The target is a MazF family transcriptional regulator from Bacillales.

Target sequence: MTDKKQYVDSEIENLKSRLERELKKTDSTYQWKVKKIIDSIVEKCELDEKSKKHAGEKKSHHRKFHPVRPVRGEIYNVLLSPDNVGTELNNNHLCVIISNPKKNIYSEKVNVVPIEGDGRRIDPMNNIQLTNEDLEFGTITKDPSRIIGGDIMTIDKARIDRKVAKLSPEKLEEVMAMVTSQLGI

Starting minibinder sequence: LDFLKLKNPEKEEKFKKRLEQLREEGGTTDDLIALIAGEDPDPDANIDVDPDDFSNDQIEQMLRYVLR

Here is the predicted structure of the unmutated complex.
């Protein structure tokens, strides 16, 4: 007991020293990124606990379906981690659910594509313009936005936050054609 | 509802009627999923089906039918 506590306290002091060194670097861009990664540690722990809670709910009720069951074409706020690297998405985004219905109903994960807020510039190979006229219901604040059909992601359902909107059937069909093209199918 | 086929014709007819009722009453995604899983909370409305009895295409068509 005492040895275990002394080990934990020592590791905490080591972590504090390492974090202090990273934060004290003079490059403000680097320093800001390090701070965001540190801030995300608690969020990531909370999301992992939420993922475990979802699995526990399914097991305790002897249910086949997952407690989070989005529909293809729905748009959600998705809690993305700021500790991602490089050109990976590293903050919260609106995302379109693109996975098949069995995955959406039963799996712990879904496939999504992100929405960026500047839809004035469209790369027709990789982007689809999104306006509020393209929604079956709900609204997006940034009109026009762009759907990035090339950034296909798999996320744990614990990252799914608030439902914001749903694409019209016609717009969803357009998105799925882009996704199919990106996969070379 | 021609896309829906079950081995038991009586079950198939009952299931089709439940889908039609959900559409008319404005049923939710959760209502439909419970029906598909054979876990409808109303035991008189529940139909003994297995979610593995349905394909992705059939589930997508049921979602479109009920949710419009």
């Amino acid at each position: 007991m005492t040895d275990k506590k002394q080990y934990v306290d020592s590791e905490i002091e080591n972590l504090k020293s390492r974090l202090e060194r990273e934060l004290k670097k003079t490059d403000s861009t680097y320093q800001w990124k390090v701070k965001k990664i540190i801030d995300s540690i608690v969020e990531k722990c909370e999301l992992d606990e939420k993922s475990k809670k979802h699995a526990g709910e399914k097991k305790s009720h002897h249910r086949k379906f997952h407690p989070v069951r989005p529909v293809r074409g729905e748009i959600y706020n998705v809690l993305l981690s700021p500790d991602n690297v490089g050109t990976e998405l590293n903050n919260n985004h609106l995302c379109v659910i693109i996975s098949n219905p069995k995955k959406n109903i039963y799996s712990e994960k879904v496939n999504v594509v992100p929405i960026e807020g500047d839809g004035r510039r469209i790369d027709p190979m990789n982007n689809i313009q999104l306006t509020n006229e393209d929604l079956e219901f709900g609204t997006i604040t940034k009109d026009p936005s762009r759907i990035i059909g090339g950034d296909i992601m798999t996320i744990d359902k614990a990252r799914i936050d608030r439902k914001v909107a749903k694409l019209s059937p016609e717009k969803l069909e357009e998105v799925m054609a882009m996704v199919t093209s990106q996969l070379g199918i | 509802l021609d896309f829906l086929k079950l081995k038991n014709p009586e079950k198939e007819e009952k299931f089709k009627k439940r889908l039609e009722q959900l559409r008319e009453e404005g049923g939710t995604t959760d209502d439909l999923i419970a029906l598909i899983a054979g876990e409808d909370p109303d035991p008189d409305a529940n139909i003994d089906v297995d979610p593995d009895d349905f394909s992705n295409d059939q589930i997508e068509q049921m979602l479109r039918y009920v949710l419009r």

Every structure and outcome here is computed, so the verdicts reflect predicted interface quality and not measured affinity.

## Step 1: A37D and E60Q

The binder's A37, in helix 2, rests against the target's F65. Its E60, in helix 3, forms a salt bridge with target R72 and packs against P101.

Swapping both is predicted to be deleterious, and the variant has no reliable placement on the target. A carboxylate beside an aromatic ring is plausibly a poor replacement for alanine, and glutamine gives up the charge pairing with R72. Either could be responsible.

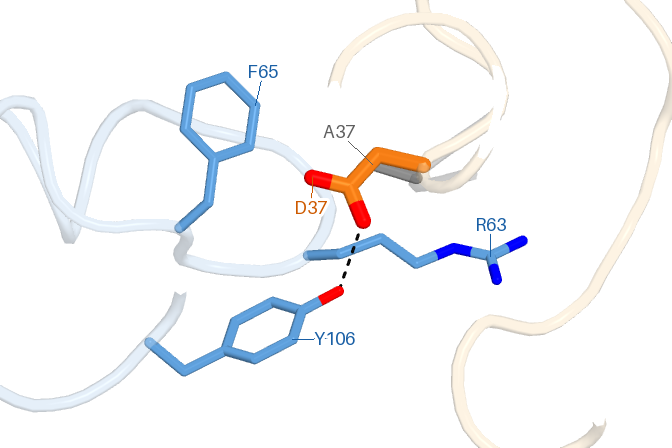
A37D near target R63, F65 and Y106, with the old side chain in gray, the new one in orange and target residues in blue. These views use one predicted model apiece and draw its polar contacts as dashes; the description keeps to bonds found in a majority of the models.

## Step 2: E39D, E60M and L63V

Binder loop residue E39 lies against target R63. In helix 3, E60 pairs with the target's R72, while L63 only grazes its P101.

The prediction is strongly deleterious, with no dependable docking. Two side chains get shorter and methionine cannot make a salt bridge, so lost reach and lost charge are both candidate explanations.

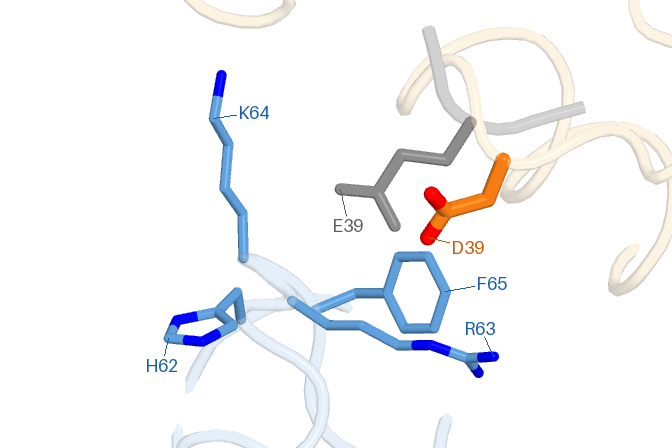
E39D overlaid on the earlier pose, with target H62, R63, K64 and F65.

## Step 3: I33L and E60Q

I33, in the binder's helix 2, sits against target F65, R69 and I105. E60 again starts from its salt bridge to the target's R72.

Although both swaps are conservative, the pair is predicted to be deleterious, and the binding mode becomes uncertain. Leucine stays hydrophobic but moves the branch point, while glutamine keeps the shape but drops the charge. This version of the interface may have little tolerance for such adjustments.

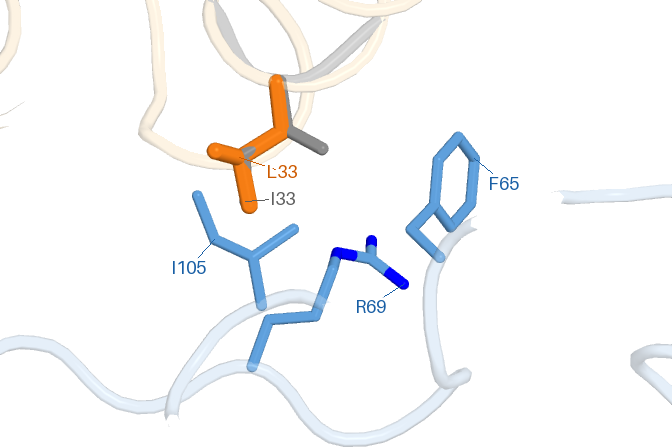
I33L superposed on the earlier pose, beside target F65, R69 and I105.

## Step 4: I33M and R68Q

Here the binder's I33, against target F65, R69 and I105, becomes methionine. Its C-terminal R68, which just brushes target E136, becomes glutamine.

These swaps are predicted to be deleterious, and no trustworthy complex emerges. Flexible methionine may fill the hydrophobic patch less snugly than isoleucine, though losing a positive charge near E136 could also matter.

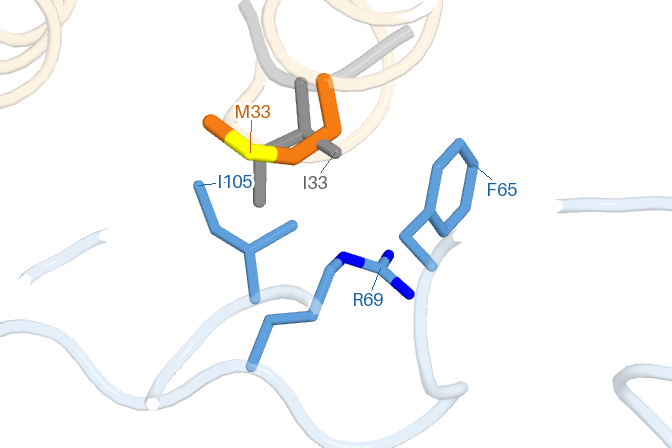
I33M with target F65, R69 and I105.

## Step 5: I59V and E60M

These are neighbors in the binder's helix 3. I59 packs against target P101 and K102, and E60 contacts P101 and R72.

A strongly deleterious effect is predicted, leaving the binder's position unresolved. Valine offers less surface to P101, and methionine offers no good polar partner for R72. E60M is also in step 2, which makes it a suspect, but it has company both times.

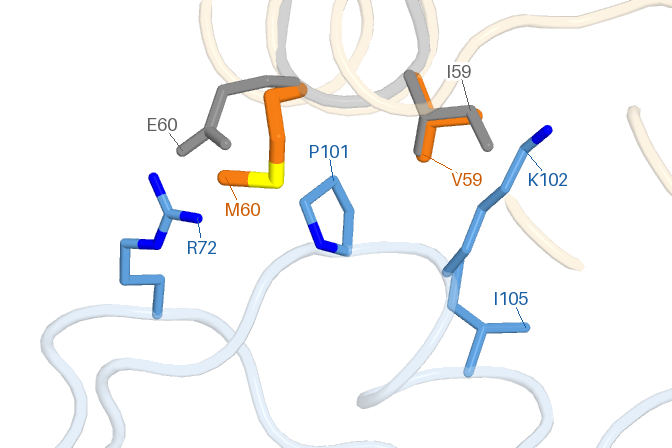
E60M and I59V mapped onto the earlier pose, with target R72, P101, K102 and I105.

## Step 6: E39V and D50I

Both swaps turn acidic binder loop residues hydrophobic. E39 lies against target R63, and D50 forms a salt bridge with target K64.

The change is predicted to be neutral, so the starting design stays. V39 has no lasting contact with the target, but I50 packs against its Y106 and binder L63 now reaches its V71. New hydrophobic contacts may offset the losses. Evidently the K64 salt bridge is not essential in the model.

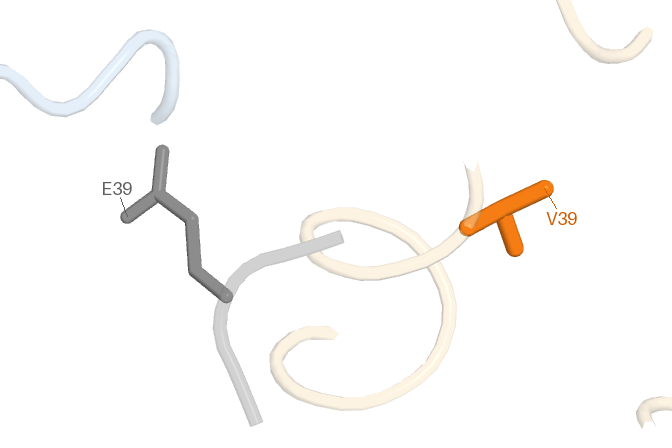
E39V with the old binder overlaid on the new pose and no target residue near enough to draw.

## Step 7: F54M and N56V

The binder's F54, in a loop, hydrogen bonds through its backbone to target K102. N56, in helix 3, nestles against target N100, P101 and K102, hydrogen bonding to N100 and to the backbone of K102.

Together the swaps are predicted to be strongly deleterious, with no convincing bound arrangement. Methionine can still make a backbone bond, but valine cannot reproduce the amide's hydrogen bonds. That makes N56V the likelier cause, although F54 could also support the binder's own fold.

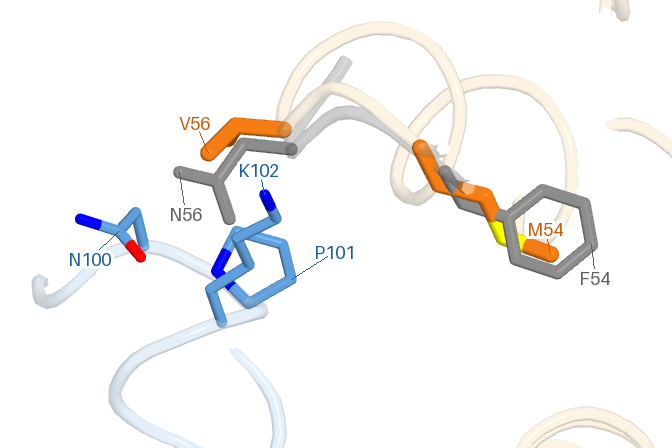
N56V and F54M beside target N100, P101 and K102.

## Step 8: I33V and N56W

Binder I33, which contacts target F65, R69 and I105, is shortened. N56, hydrogen bonded to target N100 and K102, is replaced by a large ring.

Again the prediction is strongly deleterious, and the docking is unreliable. Tryptophan is probably too bulky for the spot that asparagine occupies, while valine may leave a gap at the hydrophobic patch.

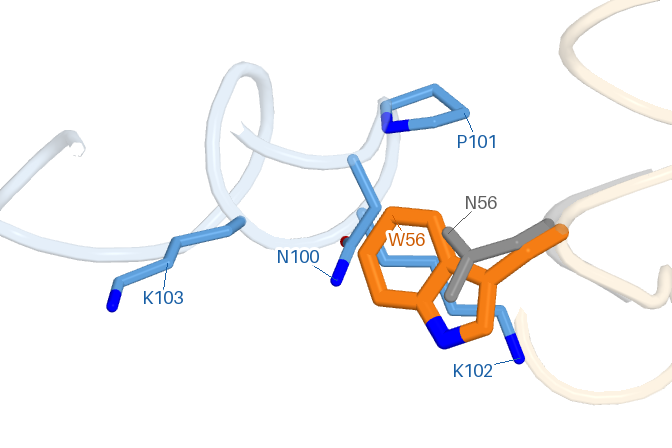
N56W placed on the earlier pose, with target N100, P101, K102 and K103.

## Step 9: D50E and N56L

The binder's D50, paired with target K64, gets longer but keeps its charge. N56, at target N100 to K102, becomes a nonpolar residue of similar size.

This combination is predicted to be strongly deleterious, and the binder finds no clear seat. Since step 6 tolerates a more drastic swap at position 50, suspicion falls on N56L. Size alone seems insufficient there without hydrogen bonding.

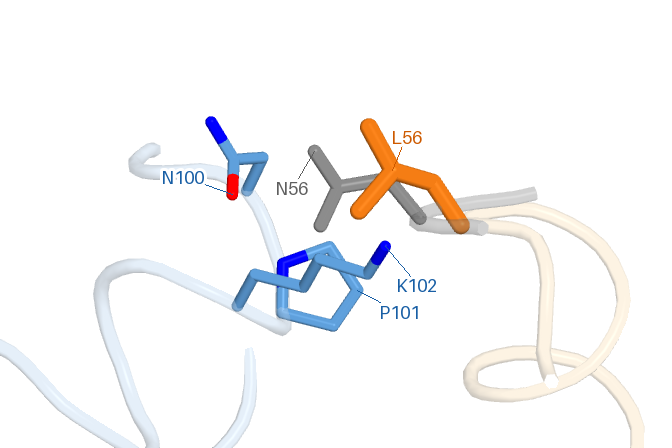
N56L against target N100, P101 and K102.

## Step 10: E39L and S55T

Both positions are in binder loops. E39 packs against target R63, and S55 makes only glancing contact with target K102.

The result is predicted to be deleterious, with the placement in doubt. Leucine removes an acid from a basic stretch of the target, but valine does too in neutral step 6, so charge alone is not the explanation. Threonine might disturb the backbone next to N56, though the contacts cannot settle this.

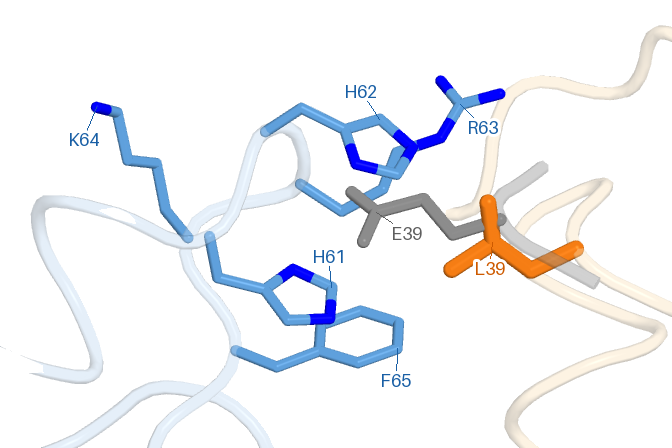
E39L alongside target H61, H62, R63, K64 and F65.

## Step 11: D31E and Q61E

Neither D31, in the binder's helix 2, nor Q61, in helix 3, touches the target consistently.

The swaps are predicted to be neutral and are not kept. Both glutamates stay off the interface, while other contacts shuffle. Binder E39 gains target F65 as I33 loses it, and target K64 trades its salt bridge with binder D50 for a hydrogen bond to the backbone of V49. These exchanges appear to balance out.

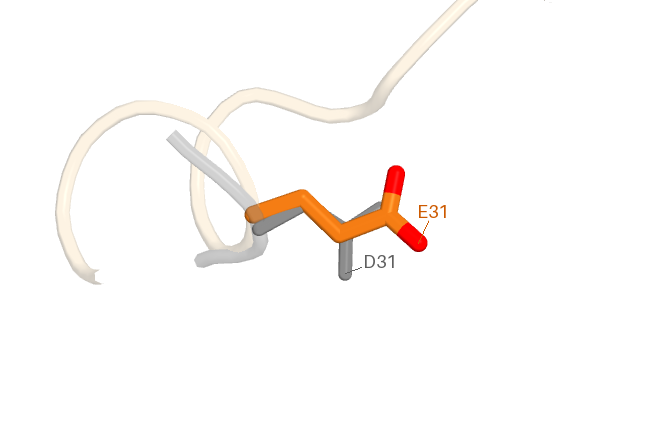
D31E, with no target residue within drawing range.

## Step 12: I36M and E60R

I36, in the binder's helix 2, only skims target Y106. E60, the partner of target R72, has its charge reversed.

The predicted effect is strongly deleterious, and no credible pose remains. An arginine facing R72 would turn attraction into repulsion, which is the simplest explanation, although I36M may contribute.

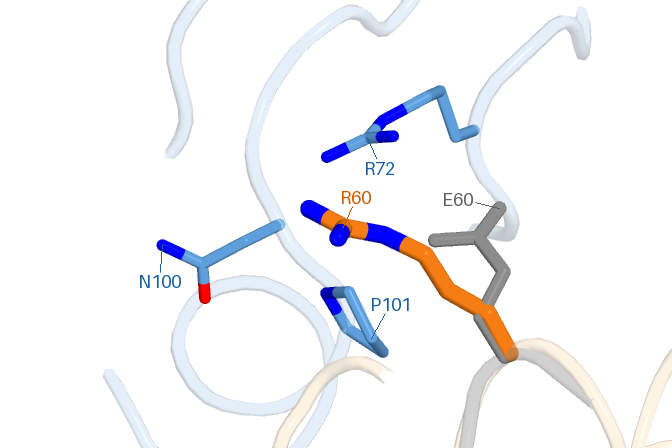
E60R overlaid on the earlier pose, with target R72, N100 and P101.

## Step 13: P51I and L63F

Binder loop residue P51 packs against target K64 and Y106. L63, in helix 3, has only marginal contact with target P101.

This pair is predicted to be beneficial and becomes the best design so far. I51 packs against target F65 and I105, and F63 reaches V71. Binder D50 switches its salt bridge from target K64 to R63, and D52 gains a hydrogen bond to target Y106. Both new side chains cover hydrophobic surface, and removing proline may let the loop settle differently. The credit cannot be divided between them.

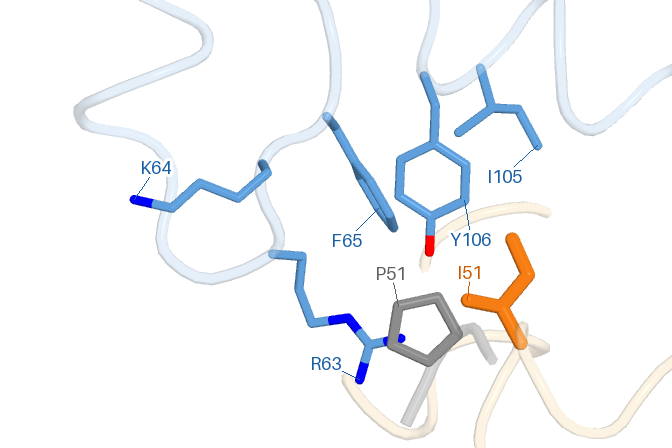
P51I among target R63, K64, F65, I105 and Y106.

## Step 14: N8D and T29M

In the design carrying P51I and L63F, loop residue N8 has no persistent target contact. T29, in helix 2, lightly touches target R69 and V71.

The two swaps are predicted to be deleterious and are dropped. D8 stays off the interface, M29 packs against target V71, and binder E60 packs against P101. However, binder I51 loses target I105 and D52 loses its bond to Y106. The gains may come at the expense of that loop's fit.

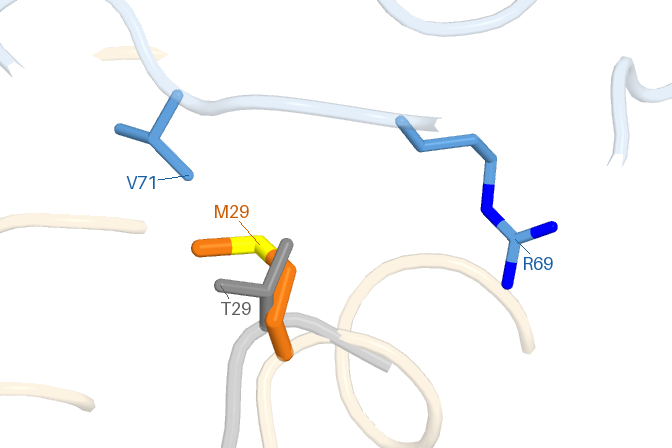
T29M next to target R69 and V71.

## Step 15: T29M, I33L and E60Q

The parent is still the step 13 design. Its T29 grazes target R69 and V71, and I33 packs against F65, R69 and I105. Its E60 now only skims target R72, P101 and L172.

The trio is predicted to be beneficial, and all three carry forward. M29 remains a light contact, and L33 keeps isoleucine's partners. Q60 hydrogen bonds to the backbone of target R72 and packs against P101. Binder F63 adds target I105, while A37 loses F65.

Compare step 3, where I33L and E60Q are predicted to be deleterious. This time there is no salt bridge to sacrifice, which may favor the amide. T29M also appears in unfavorable step 14, so these swaps seem to depend on their background and companions.

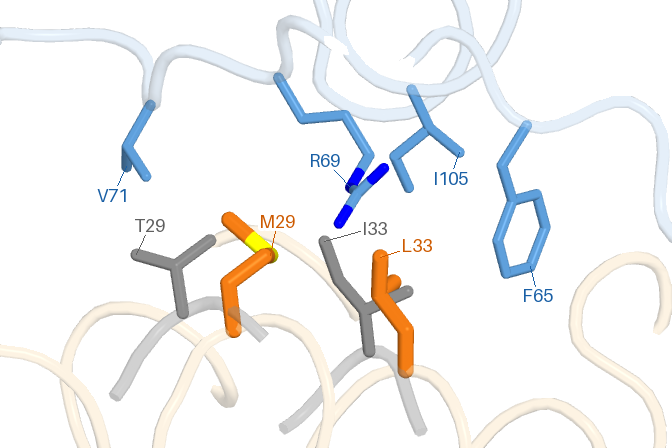
I33L and T29M with target F65, R69, V71 and I105.

## Step 16: E10A and R64Q

E10, in the binder's helix 1, makes no regular target contact. R64, in helix 3, forms a salt bridge with target E136 and packs against P169.

The prediction is beneficial, giving a new best design so far. A10 remains off the interface, and Q64 only brushes target K166, P169 and L172. The contacts do not explain the gain. Alanine may stabilize helix 1, or glutamine may avoid repulsion from K166.

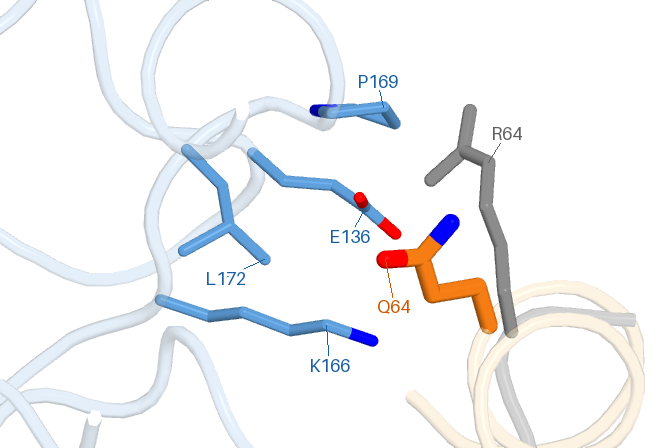
R64Q near target E136, K166, P169 and L172.

## Step 17: D52N, N56S and F63Y

Binder loop residue D52 now just grazes target K102 and Y106. N56 retains its hydrogen bonds to target N100 and K102, and F63 packs against V71 and I105.

These swaps are predicted to be strongly deleterious, with no well-defined complex. Serine is polar but probably too short to bridge both of asparagine's partners. Tyrosine's hydroxyl may also fit poorly against hydrophobic residues, and D52N removes a charge near K102.

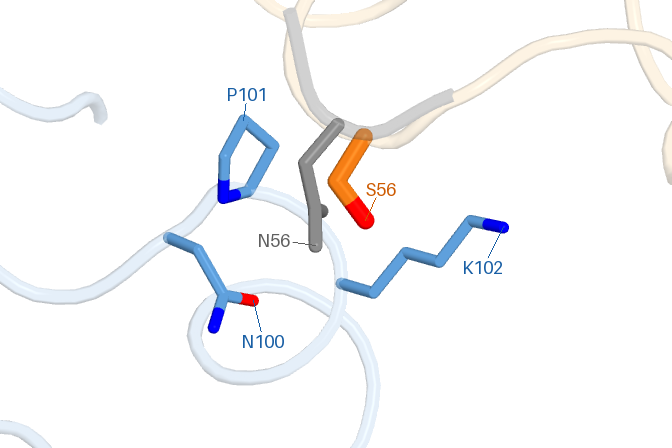
N56S superposed on the earlier pose, beside target N100, P101 and K102.

## What this target wants

The overall best design comes from step 16 and carries E10A, T29M, I33L, P51I, E60Q, L63F and R64Q. Its modelled interface is confident and far better than the starting one.

Final sequence: LDFLKLKNPAKEEKFKKRLEQLREEGGTMDDLLALIAGEDPDPDANIDVDIDDFSNDQIQQMFQYVLR

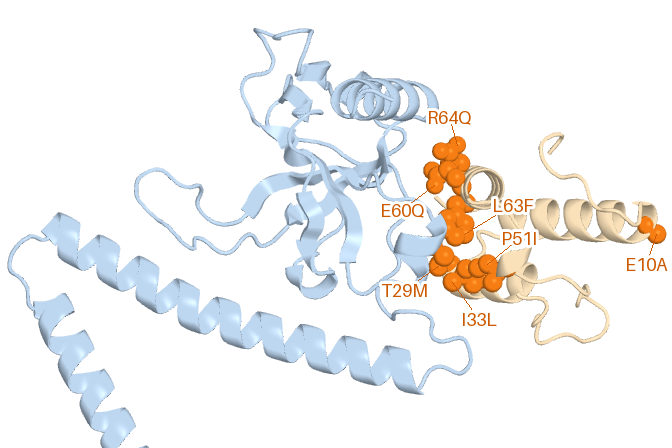
The final complex, with the target in pale blue, the binder in pale orange and side chains that differ from the start as orange spheres.

The predictions most consistently favor asparagine at binder position 56, hydrogen bonded to target N100 and K102, supported by the F54 backbone and by I59 packing against P101 and K102. Every variant replacing N56 is predicted to be strongly deleterious, though each includes other swaps.

They also favor hydrophobic cover for target F65, V71 and I105, supplied by binder L33 and F63. I51 arrives with an improvement too, but is not a steady contact in the final model. Binder position 60 suits a polar partner for target R72: glutamate at the start, and glutamine once the contacts have shifted.

Around this core, binder D30 pairs with target R69, where M29 also packs, and binder E39 and D50 pair with target R63. At the tail, the backbone of binder L67 bonds to target K166, and R68 rests on F137.

The predictions argue against replacing N56, putting methionine or arginine at position 60, or trimming the hydrophobic contacts. They do not favor keeping every salt bridge, since those to target K64 and E136 are both lost in beneficial steps.